Side-chain swaps in a minibinder against a DUF4258 protein

The starting design is a 91-residue minibinder that lays its strands against a DUF4258 domain-containing protein from Chloroflexota. All structures are computed, so every effect on binding is a prediction rather than a measurement.

Target: MTWEEIKLQVSNEAKQLLEERHILEDEVRQVIHHAETEGEKLYLPDENRYLAKLGIGKATFYVEYSIEDGNYIVRSAYAHKAEIKG

Starting design: GLKKGPYNIPVKYSKSLEKFIKDKNLRIIRAFALPVSEDEDDDNWLVNVELEPKDPGSNDYYHLQKEVSEKEVIEVEVDADDFTVWRRVNQ

A model of the two together, with the target as the first chain:
């Protein structure tokens, strides 16, 4: 499975949040794909909610998501510019 | 643009946060805060603290989050129980 094949479910509220934060759905797909492929994800035990991150370009992107029936429900996303070297 | 974008913040430790970090033998990778919304009347921020294990080969990564007011971003003593604690899945 490639990252392009990640099926996102993005509510109008989540879509607005992504637009406000200048985060593309394709960036969200890449973060989730990395997390699911590499097992590099965190979770909230009581909420069926995962947190993943991935460096894309000069930023680290963070995605909070749930999994339901093979779809990835985007709960939140944010980015932090990763200009740290050394 | 990120007019109220993420900032690197100095992490000021409460005693319970220091204990959490010490008991689990962790190191802070980064700490940052971002606005909860673009609403100018909402001065709440989401504080994020990323923690990695000091032990080589350990997968005990944590990400702590808390919504705080703008006044509390810099020097808040916050109990570890007040953070949302994300932890590694089955690792």
């Amino acid at each position: 499975m490639t990252w392009e094949e990640i099926k996102l479910q993005v509510s109008n509220e989540a879509k607005q949040l992504l637009e406000e934060r200048h985060i593309l759905e394709d960036e969200v797909r890449q973060v989730i794909h990395h997390a699911e492929t590499e097992g590099e994800k965190l979770y909230l035990p009581d909420e069926n909610r995962y947190l993943a991150k991935l460096g894309i370009g000069k930023a680290t992107f963070y995605v909070e998501y749930s999994i339901e029936d093979g779809n990835y429900i985007v709960r939140s996303a944010y980015a932090h510019k990763a200009e740290i070297k050394g | 643009g990120l007019k109220k974008g993420p900032y690197n913040i100095p992490v000021k430790y409460s005693k319970s946060l220091e204990k959490f970090i010490k008991d689990k033998n962790l190191r802070i990778i980064r700490a940052f805060a971002l606005p909860v919304s673009e609403d100018e009347d909402d001065d709440n921020w989401l504080v994020n603290v990323e923690l990695e294990p000091k032990d080589p080969g350990s997968n005990d990564y944590y990400h702590l989050q808390k919504e705080v007011s703008e006044k509390e971003v810099i020097e808040v003593e916050v109990d570890a129980d007040d953070f949302t604690v994300w932890r590694r899945v089955n690792q």

Binder Arg87 pairs backbone to backbone with target Tyr43, beside Trp86. The binder's Phe32, Leu34 and His63 cover target Leu51, Tyr62, Tyr78 and His80, while its Glu50 and Gln65 supply polar contacts. Each mutant carries swaps in the binder and is compared with the baseline, the best design so far.

Mutant 1. Changing tryptophan 86 to aspartate makes the modelled interface deteriorate sharply. The indole on strand 4 lies against target Leu42, Tyr43, Leu44, Arg49, Tyr50, Leu51 and Glu64. A small, charged aspartate presumably cannot cover this largely nonpolar patch, and no reliable placement emerges.

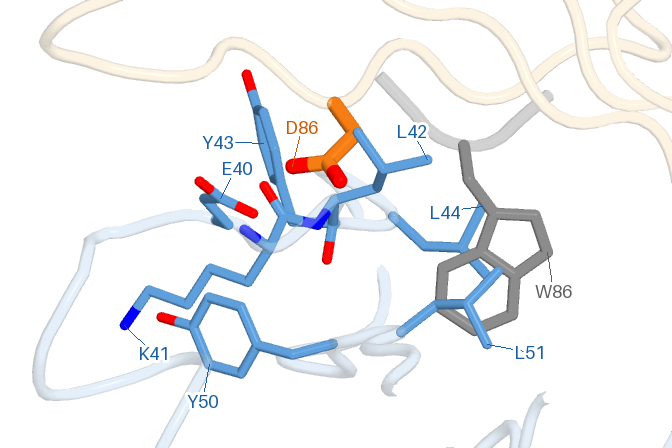
Tryptophan 86 to aspartate, overlaid on the baseline pose near target Leu42, Leu44 and Leu51, with the old side chain gray, the new orange and target residues blue. In every panel, a dashed line is a polar contact in that particular model; the description keeps to bonds found in a majority of the models.

Mutant 2. With leucine 2 to phenylalanine, valine 85 to methionine, arginine 88 to glutamate and glutamine 91 to threonine, predicted binding is worse. All are marginal positions. Glu88 grazes target Lys41 without forming a salt bridge, and the contacts do not explain the loss.

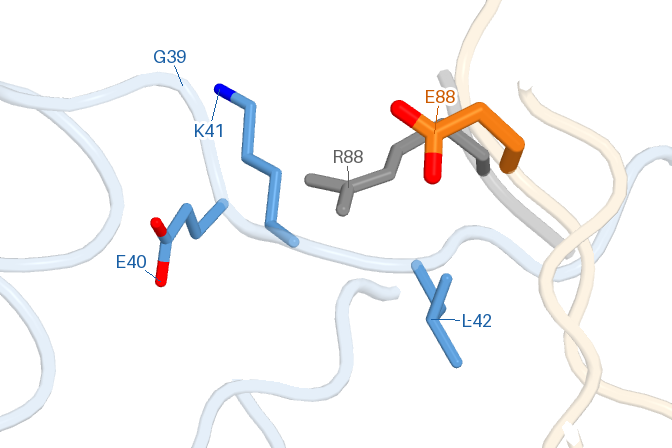
Arginine 88 to glutamate, near target Gly39, Lys41 and Leu42.

Mutant 3. Lysine 3 to proline, asparagine 8 to isoleucine, arginine 30 to leucine and glutamate 38 to glutamine together give far worse predicted binding. Removing the charge of Arg30, on strand 1, should ease repulsion from target Lys53, yet the docking becomes uncertain. The other swaps affect loop residues with little or no contact, so the cause is unclear.

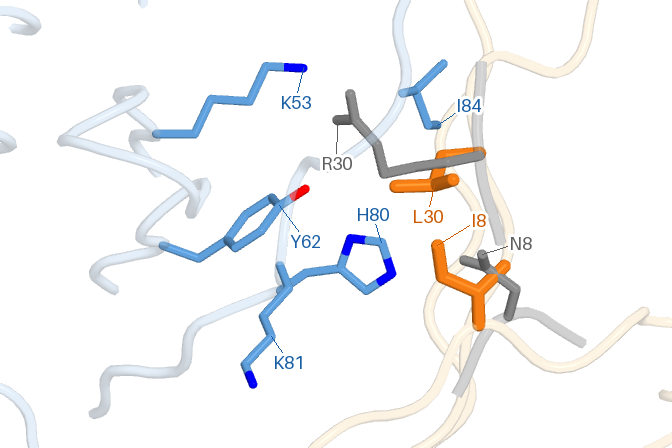
Asparagine 8 to isoleucine and arginine 30 to leucine, overlaid on the baseline pose near target Lys53, Tyr62 and His80.

Mutant 4. The swaps are asparagine 48 to leucine, glutamate 50 to phenylalanine, tyrosine 62 to threonine and arginine 87 to methionine. The modelled interface deteriorates greatly, leaving no dependable pose. Phenylalanine cannot reproduce the salt bridge from Glu50, on strand 2, to target Lys53, or its hydrogen bond to target Tyr62. That is one plausible cause, though Arg87 also rests on target Tyr43 and Pro45.

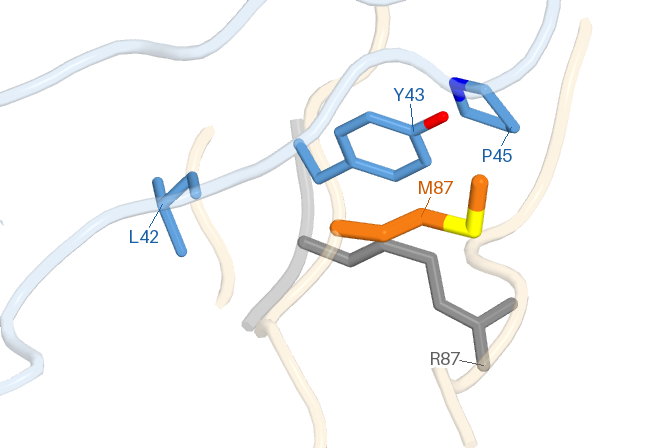
Arginine 87 to methionine, near target Leu42, Tyr43 and Pro45.

Mutant 5. Combining proline 35 to alanine, valine 36 to histidine and glutamine 65 to methionine worsens predicted binding. The pose is unresolved. Pro35 and Val36 only brush target Arg21, whereas Gln65 on strand 3 hydrogen-bonds to target Glu64 and Tyr78, a role methionine is unlikely to fill.

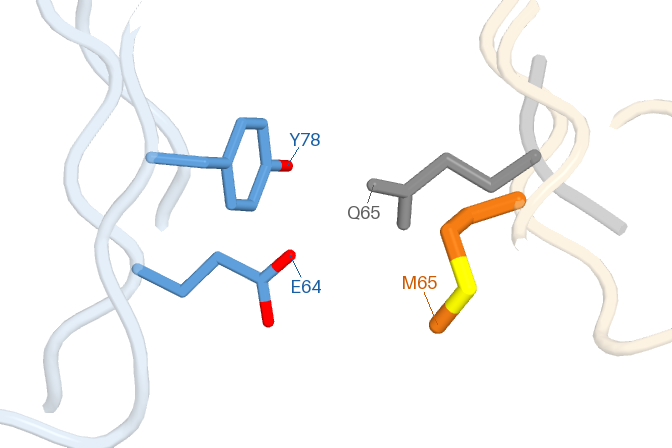
Glutamine 65 to methionine, overlaid on the baseline pose near target Glu64 and Tyr78.

Mutant 6. After arginine 30 to leucine, phenylalanine 32 to histidine, threonine 84 to serine and valine 85 to glutamate, the design is predicted to bind much worse. No convincing complex forms. Phe32 packs against target Tyr62 and His80, and Thr84 against target Leu44, so their more polar replacements may cover these surfaces poorly.

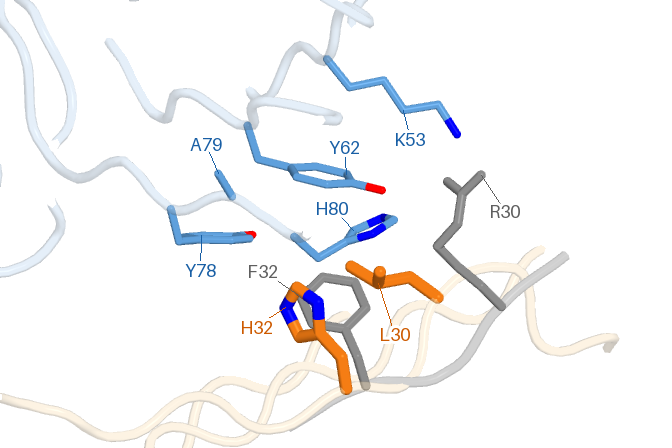
Phenylalanine 32 to histidine and arginine 30 to leucine, near target Lys53, Tyr62 and His80.

Mutant 7. Isoleucine 29 to glutamate, leucine 34 to tryptophan and glutamate 38 to asparagine leave predicted binding about level. Glu29 gains a salt bridge to target Lys53, Trp34 extends from target Tyr78 to Arg21 and Ala79, and Asn38 hydrogen-bonds to target Glu20. Binder Arg87 loses its packing against target Tyr43. The added contacts bring no net gain, and the baseline stands.

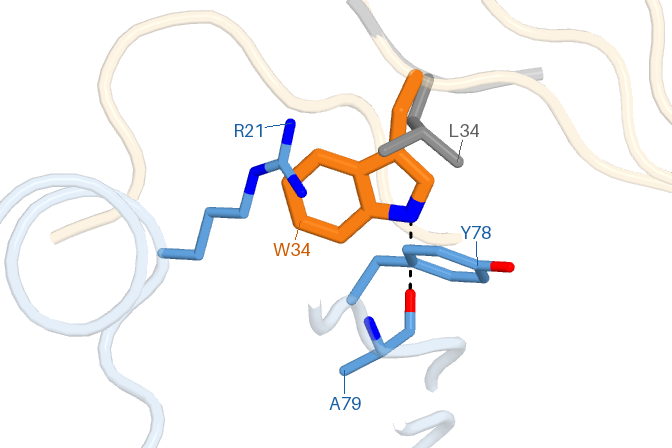
Leucine 34 to tryptophan, near target Arg21, Tyr78 and Ala79.

Mutant 8. With leucine 2 to arginine, asparagine 48 to serine and valine 85 to alanine, the modelled interface deteriorates. Ser48 gains a hydrogen bond to target Tyr78, but binder Gln65 loses its own and Leu34 leaves that ring. The exchange may be unfavorable, although binder Phe32 and Gln65 now pack there.

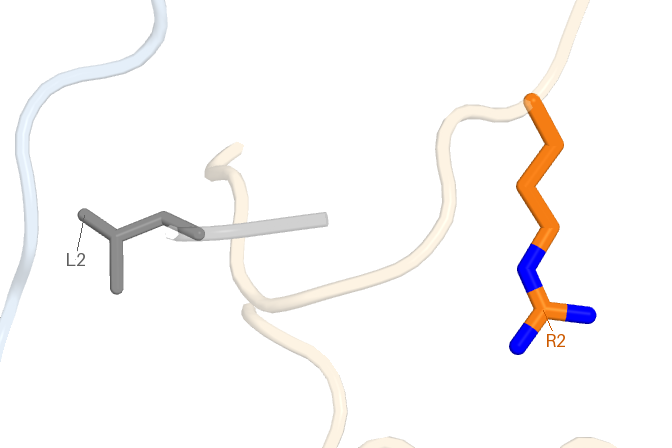
Leucine 2 to arginine, with the old binder overlaid on the new pose and no target residue close enough to draw.

Mutant 9. Leucine 34 to valine alone improves the modelled interface and sets a new baseline. The shorter strand 1 side chain still meets target Tyr78. Binder Phe32 now reaches that ring too, and the backbone of Pro35 hydrogen-bonds to target Arg21, suggesting that the strand settles more snugly.

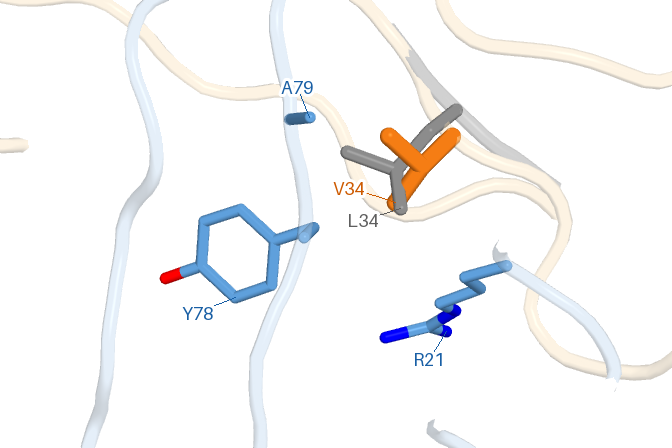
Leucine 34 to valine, near target Arg21, Tyr78 and Ala79.

Mutant 10. Valine 34 to leucine, leucine 46 to glutamine and threonine 84 to lysine improve predicted binding, and all are carried forward. The restored Leu34 stays on target Tyr78, which Gln46 only skims. Lys84 on strand 4 keeps the contact with target Leu44 and adds a salt bridge to target Glu47. Its nonpolar stem and charged tip suit that pair, though the credit is shared.

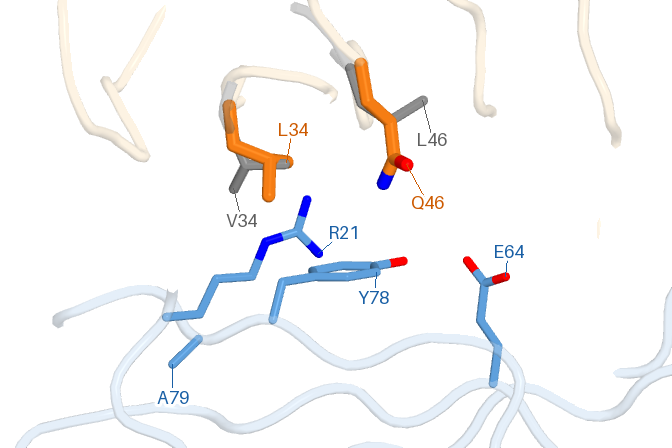
Valine 34 to leucine and leucine 46 to glutamine, near target Arg21, Glu64 and Tyr78.

Mutant 11. Glutamine 46 to alanine, glutamine 65 to glutamate and glutamine 91 to tyrosine make predicted binding far worse. The binder finds no settled position. Of the replaced residues, only Gln65 is firmly engaged, and glutamate there would trade a hydrogen-bond donor for a probably repulsive charge beside target Glu64.

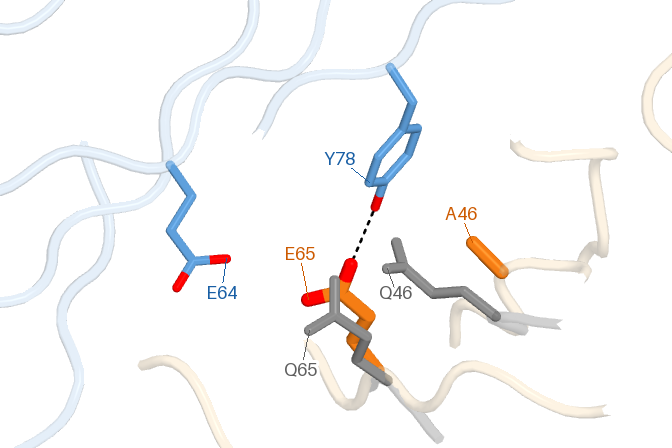
Glutamine 65 to glutamate and glutamine 46 to alanine, near target Glu64 and Tyr78.

Mutant 12. With proline 6 to valine, asparagine 8 to lysine, glutamate 38 to glutamine and valine 89 to alanine, the modelled interface improves greatly, giving the next baseline. Among these loop swaps, Gln38 stays against target Glu20 without the like charge, a plausible benefit. Lys8 trades a hydrogen bond to target His80 for packing on target Ile84. Val6 only grazes target His80, and Ala89 retains just target Tyr50, so the gain accompanies some lost contact.

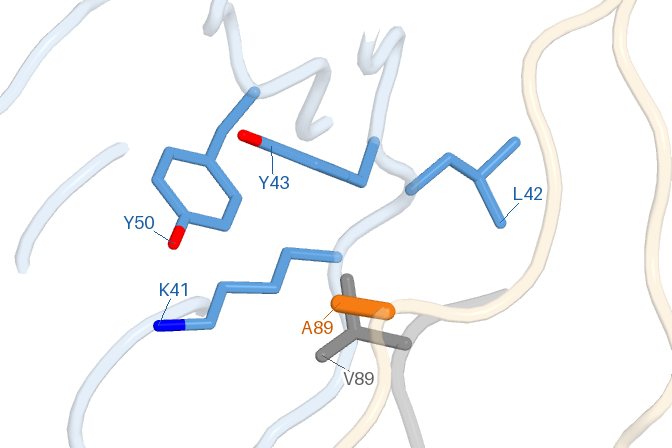
Valine 89 to alanine, near target Lys41, Leu42, Tyr43 and Tyr50.

Mutant 13. Glutamine 46 to methionine, by itself, is predicted to bind worse. Methionine on strand 2 packs against target Tyr78, but the pose shifts and binder Arg30 loses its contacts with target Tyr62 and His80. The new packing seems to come at the expense of the wider fit.

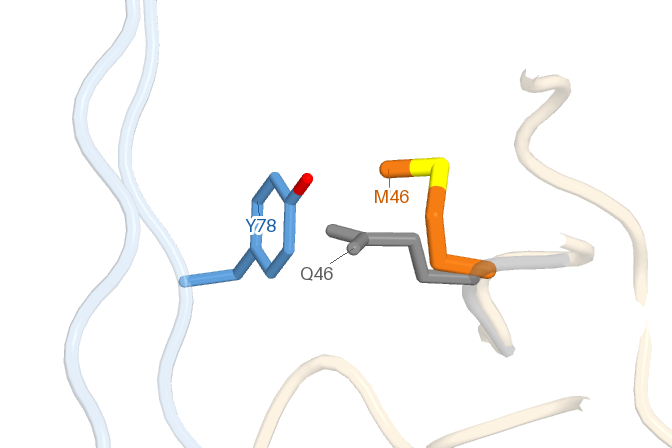
Glutamine 46 to methionine near target Tyr78, with the old binder overlaid on the new pose.

Mutant 14. The swaps tyrosine 62 to isoleucine, glutamine 65 to aspartate and alanine 89 to threonine cause a steep fall in predicted binding. The arrangement is again uncertain. Aspartate is shorter than Gln65 and would bring an acid near target Glu64, echoing mutant 11, though the swap is not isolated.

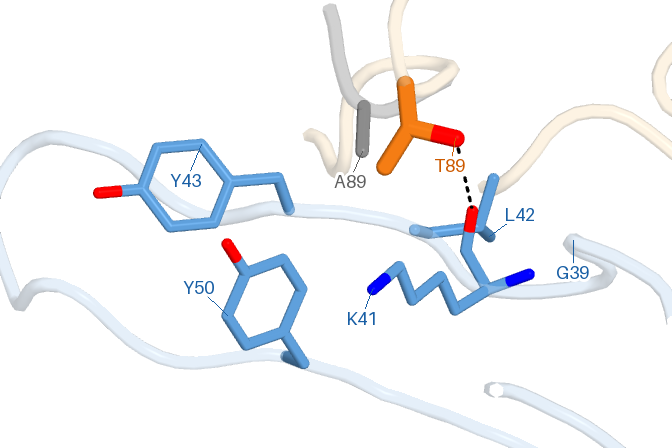
Alanine 89 to threonine, near target Lys41, Tyr43 and Tyr50.

Mutant 15. Under glutamine 46 to methionine, glutamate 50 to tryptophan and alanine 89 to glutamate, the modelled interface deteriorates severely. No credible docking remains. Met46 is unfavorable alone, Trp50 cannot form the salt bridge to target Lys53, and Glu89 would place a charge against target Tyr50.

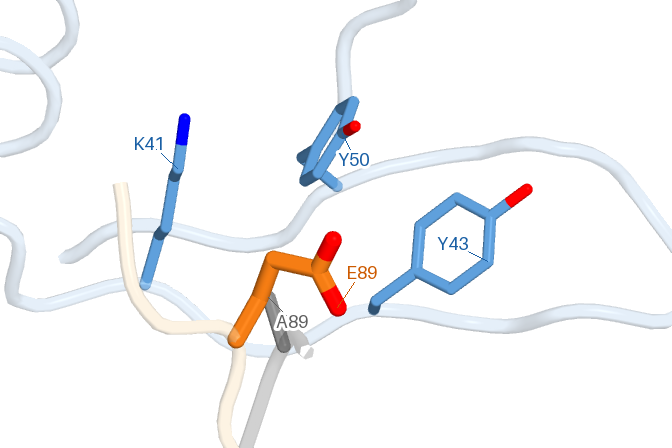
Alanine 89 to glutamate, near target Lys41, Tyr43 and Tyr50.

Mutant 16. Arginine 30 to isoleucine, serine 37 to tyrosine, tryptophan 86 to arginine and arginine 87 to methionine yield much worse predicted binding. The placement is unreliable. As in mutant 1, a charged residue replaces the indole over target Leu42, Leu44 and Leu51, the likeliest cause. Isoleucine also cannot make Arg30's hydrogen bond to target Tyr62.

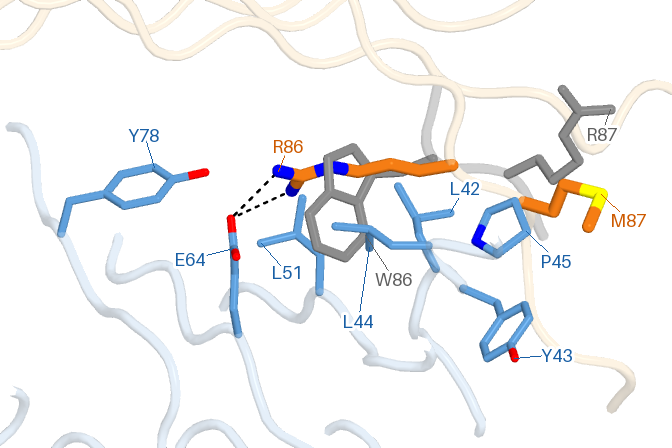
Tryptophan 86 to arginine and arginine 87 to methionine, near target Tyr43, Leu44 and Leu51.

Mutant 17. The single swap lysine 84 to tyrosine makes the modelled interface deteriorate sharply. Tyrosine loses both the salt bridge to target Glu47 and the packing on target Leu44. Farther away, binder Phe32 leaves target Tyr62, suggesting that the lysine helps seat the whole sheet.

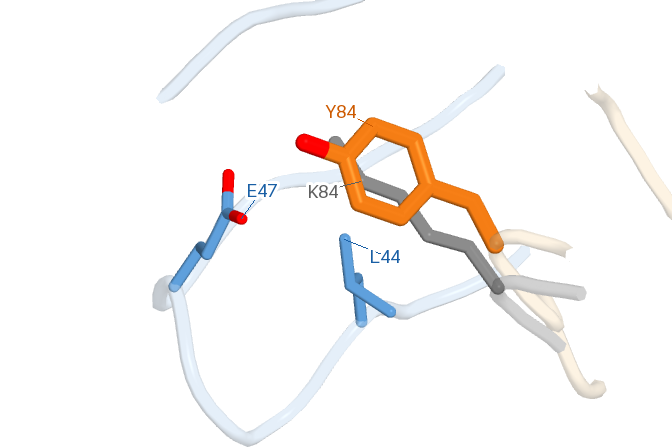
Lysine 84 to tyrosine, near target Leu44 and Glu47.

Mutant 18. With lysine 3 to proline, tyrosine 61 to histidine and arginine 88 to proline, the design is predicted to bind better and becomes the baseline. Pro3 makes no lasting contact, and His61 only brushes target Leu42. Pro88 gives up a hydrogen bond to the backbone of target Gly39, but neighboring Ala89 now pairs with the backbone of target Lys41. Proline may stiffen the end of strand 4 in a suitable shape.

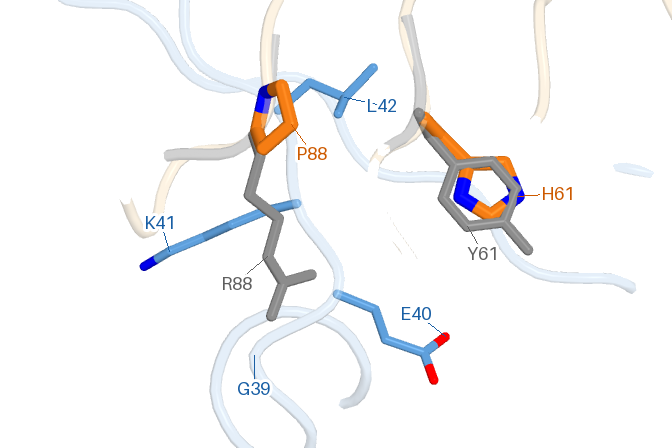
Arginine 88 to proline and tyrosine 61 to histidine, near target Gly39, Lys41 and Leu42.

Mutant 18 is the best design overall, with a confidently modelled interface and far better predicted binding than the start. It retains the swaps at 46 and 84 and all those of mutants 12 and 18.

Final design: GLPKGVYKIPVKYSKSLEKFIKDKNLRIIRAFALPVSQDEDDDNWQVNVELEPKDPGSNDHYHLQKEVSEKEVIEVEVDADDFKVWRPANQ

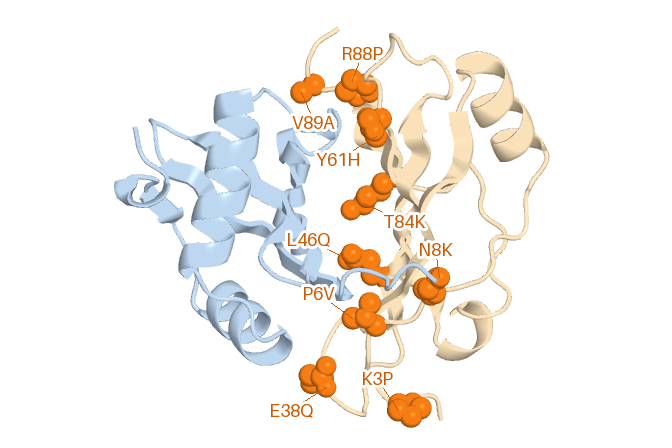
The final complex, with the target pale blue, the binder pale orange and side chains that differ from the start as orange spheres.

The predictions favor tryptophan at binder position 86 over target Leu42, Leu44 and Leu51, flanked by backbone pairing from 87 and 89 to target Tyr43 and Lys41. They also favor lysine at 84, reaching across target Leu44 to Glu47. Both leucine and valine at 34 suit target Tyr78.

With less certainty, since these positions change only in combinations, they favor Phe32 against the target's aromatic residues, Glu50 opposite target Lys53, and neutral glutamines at 65 and 38 beside target Glu64 and Glu20. They disfavor charge at 86, acids at 65, aromatics at 50 or 84, and methionine at 46, whose extra packing shifts the pose.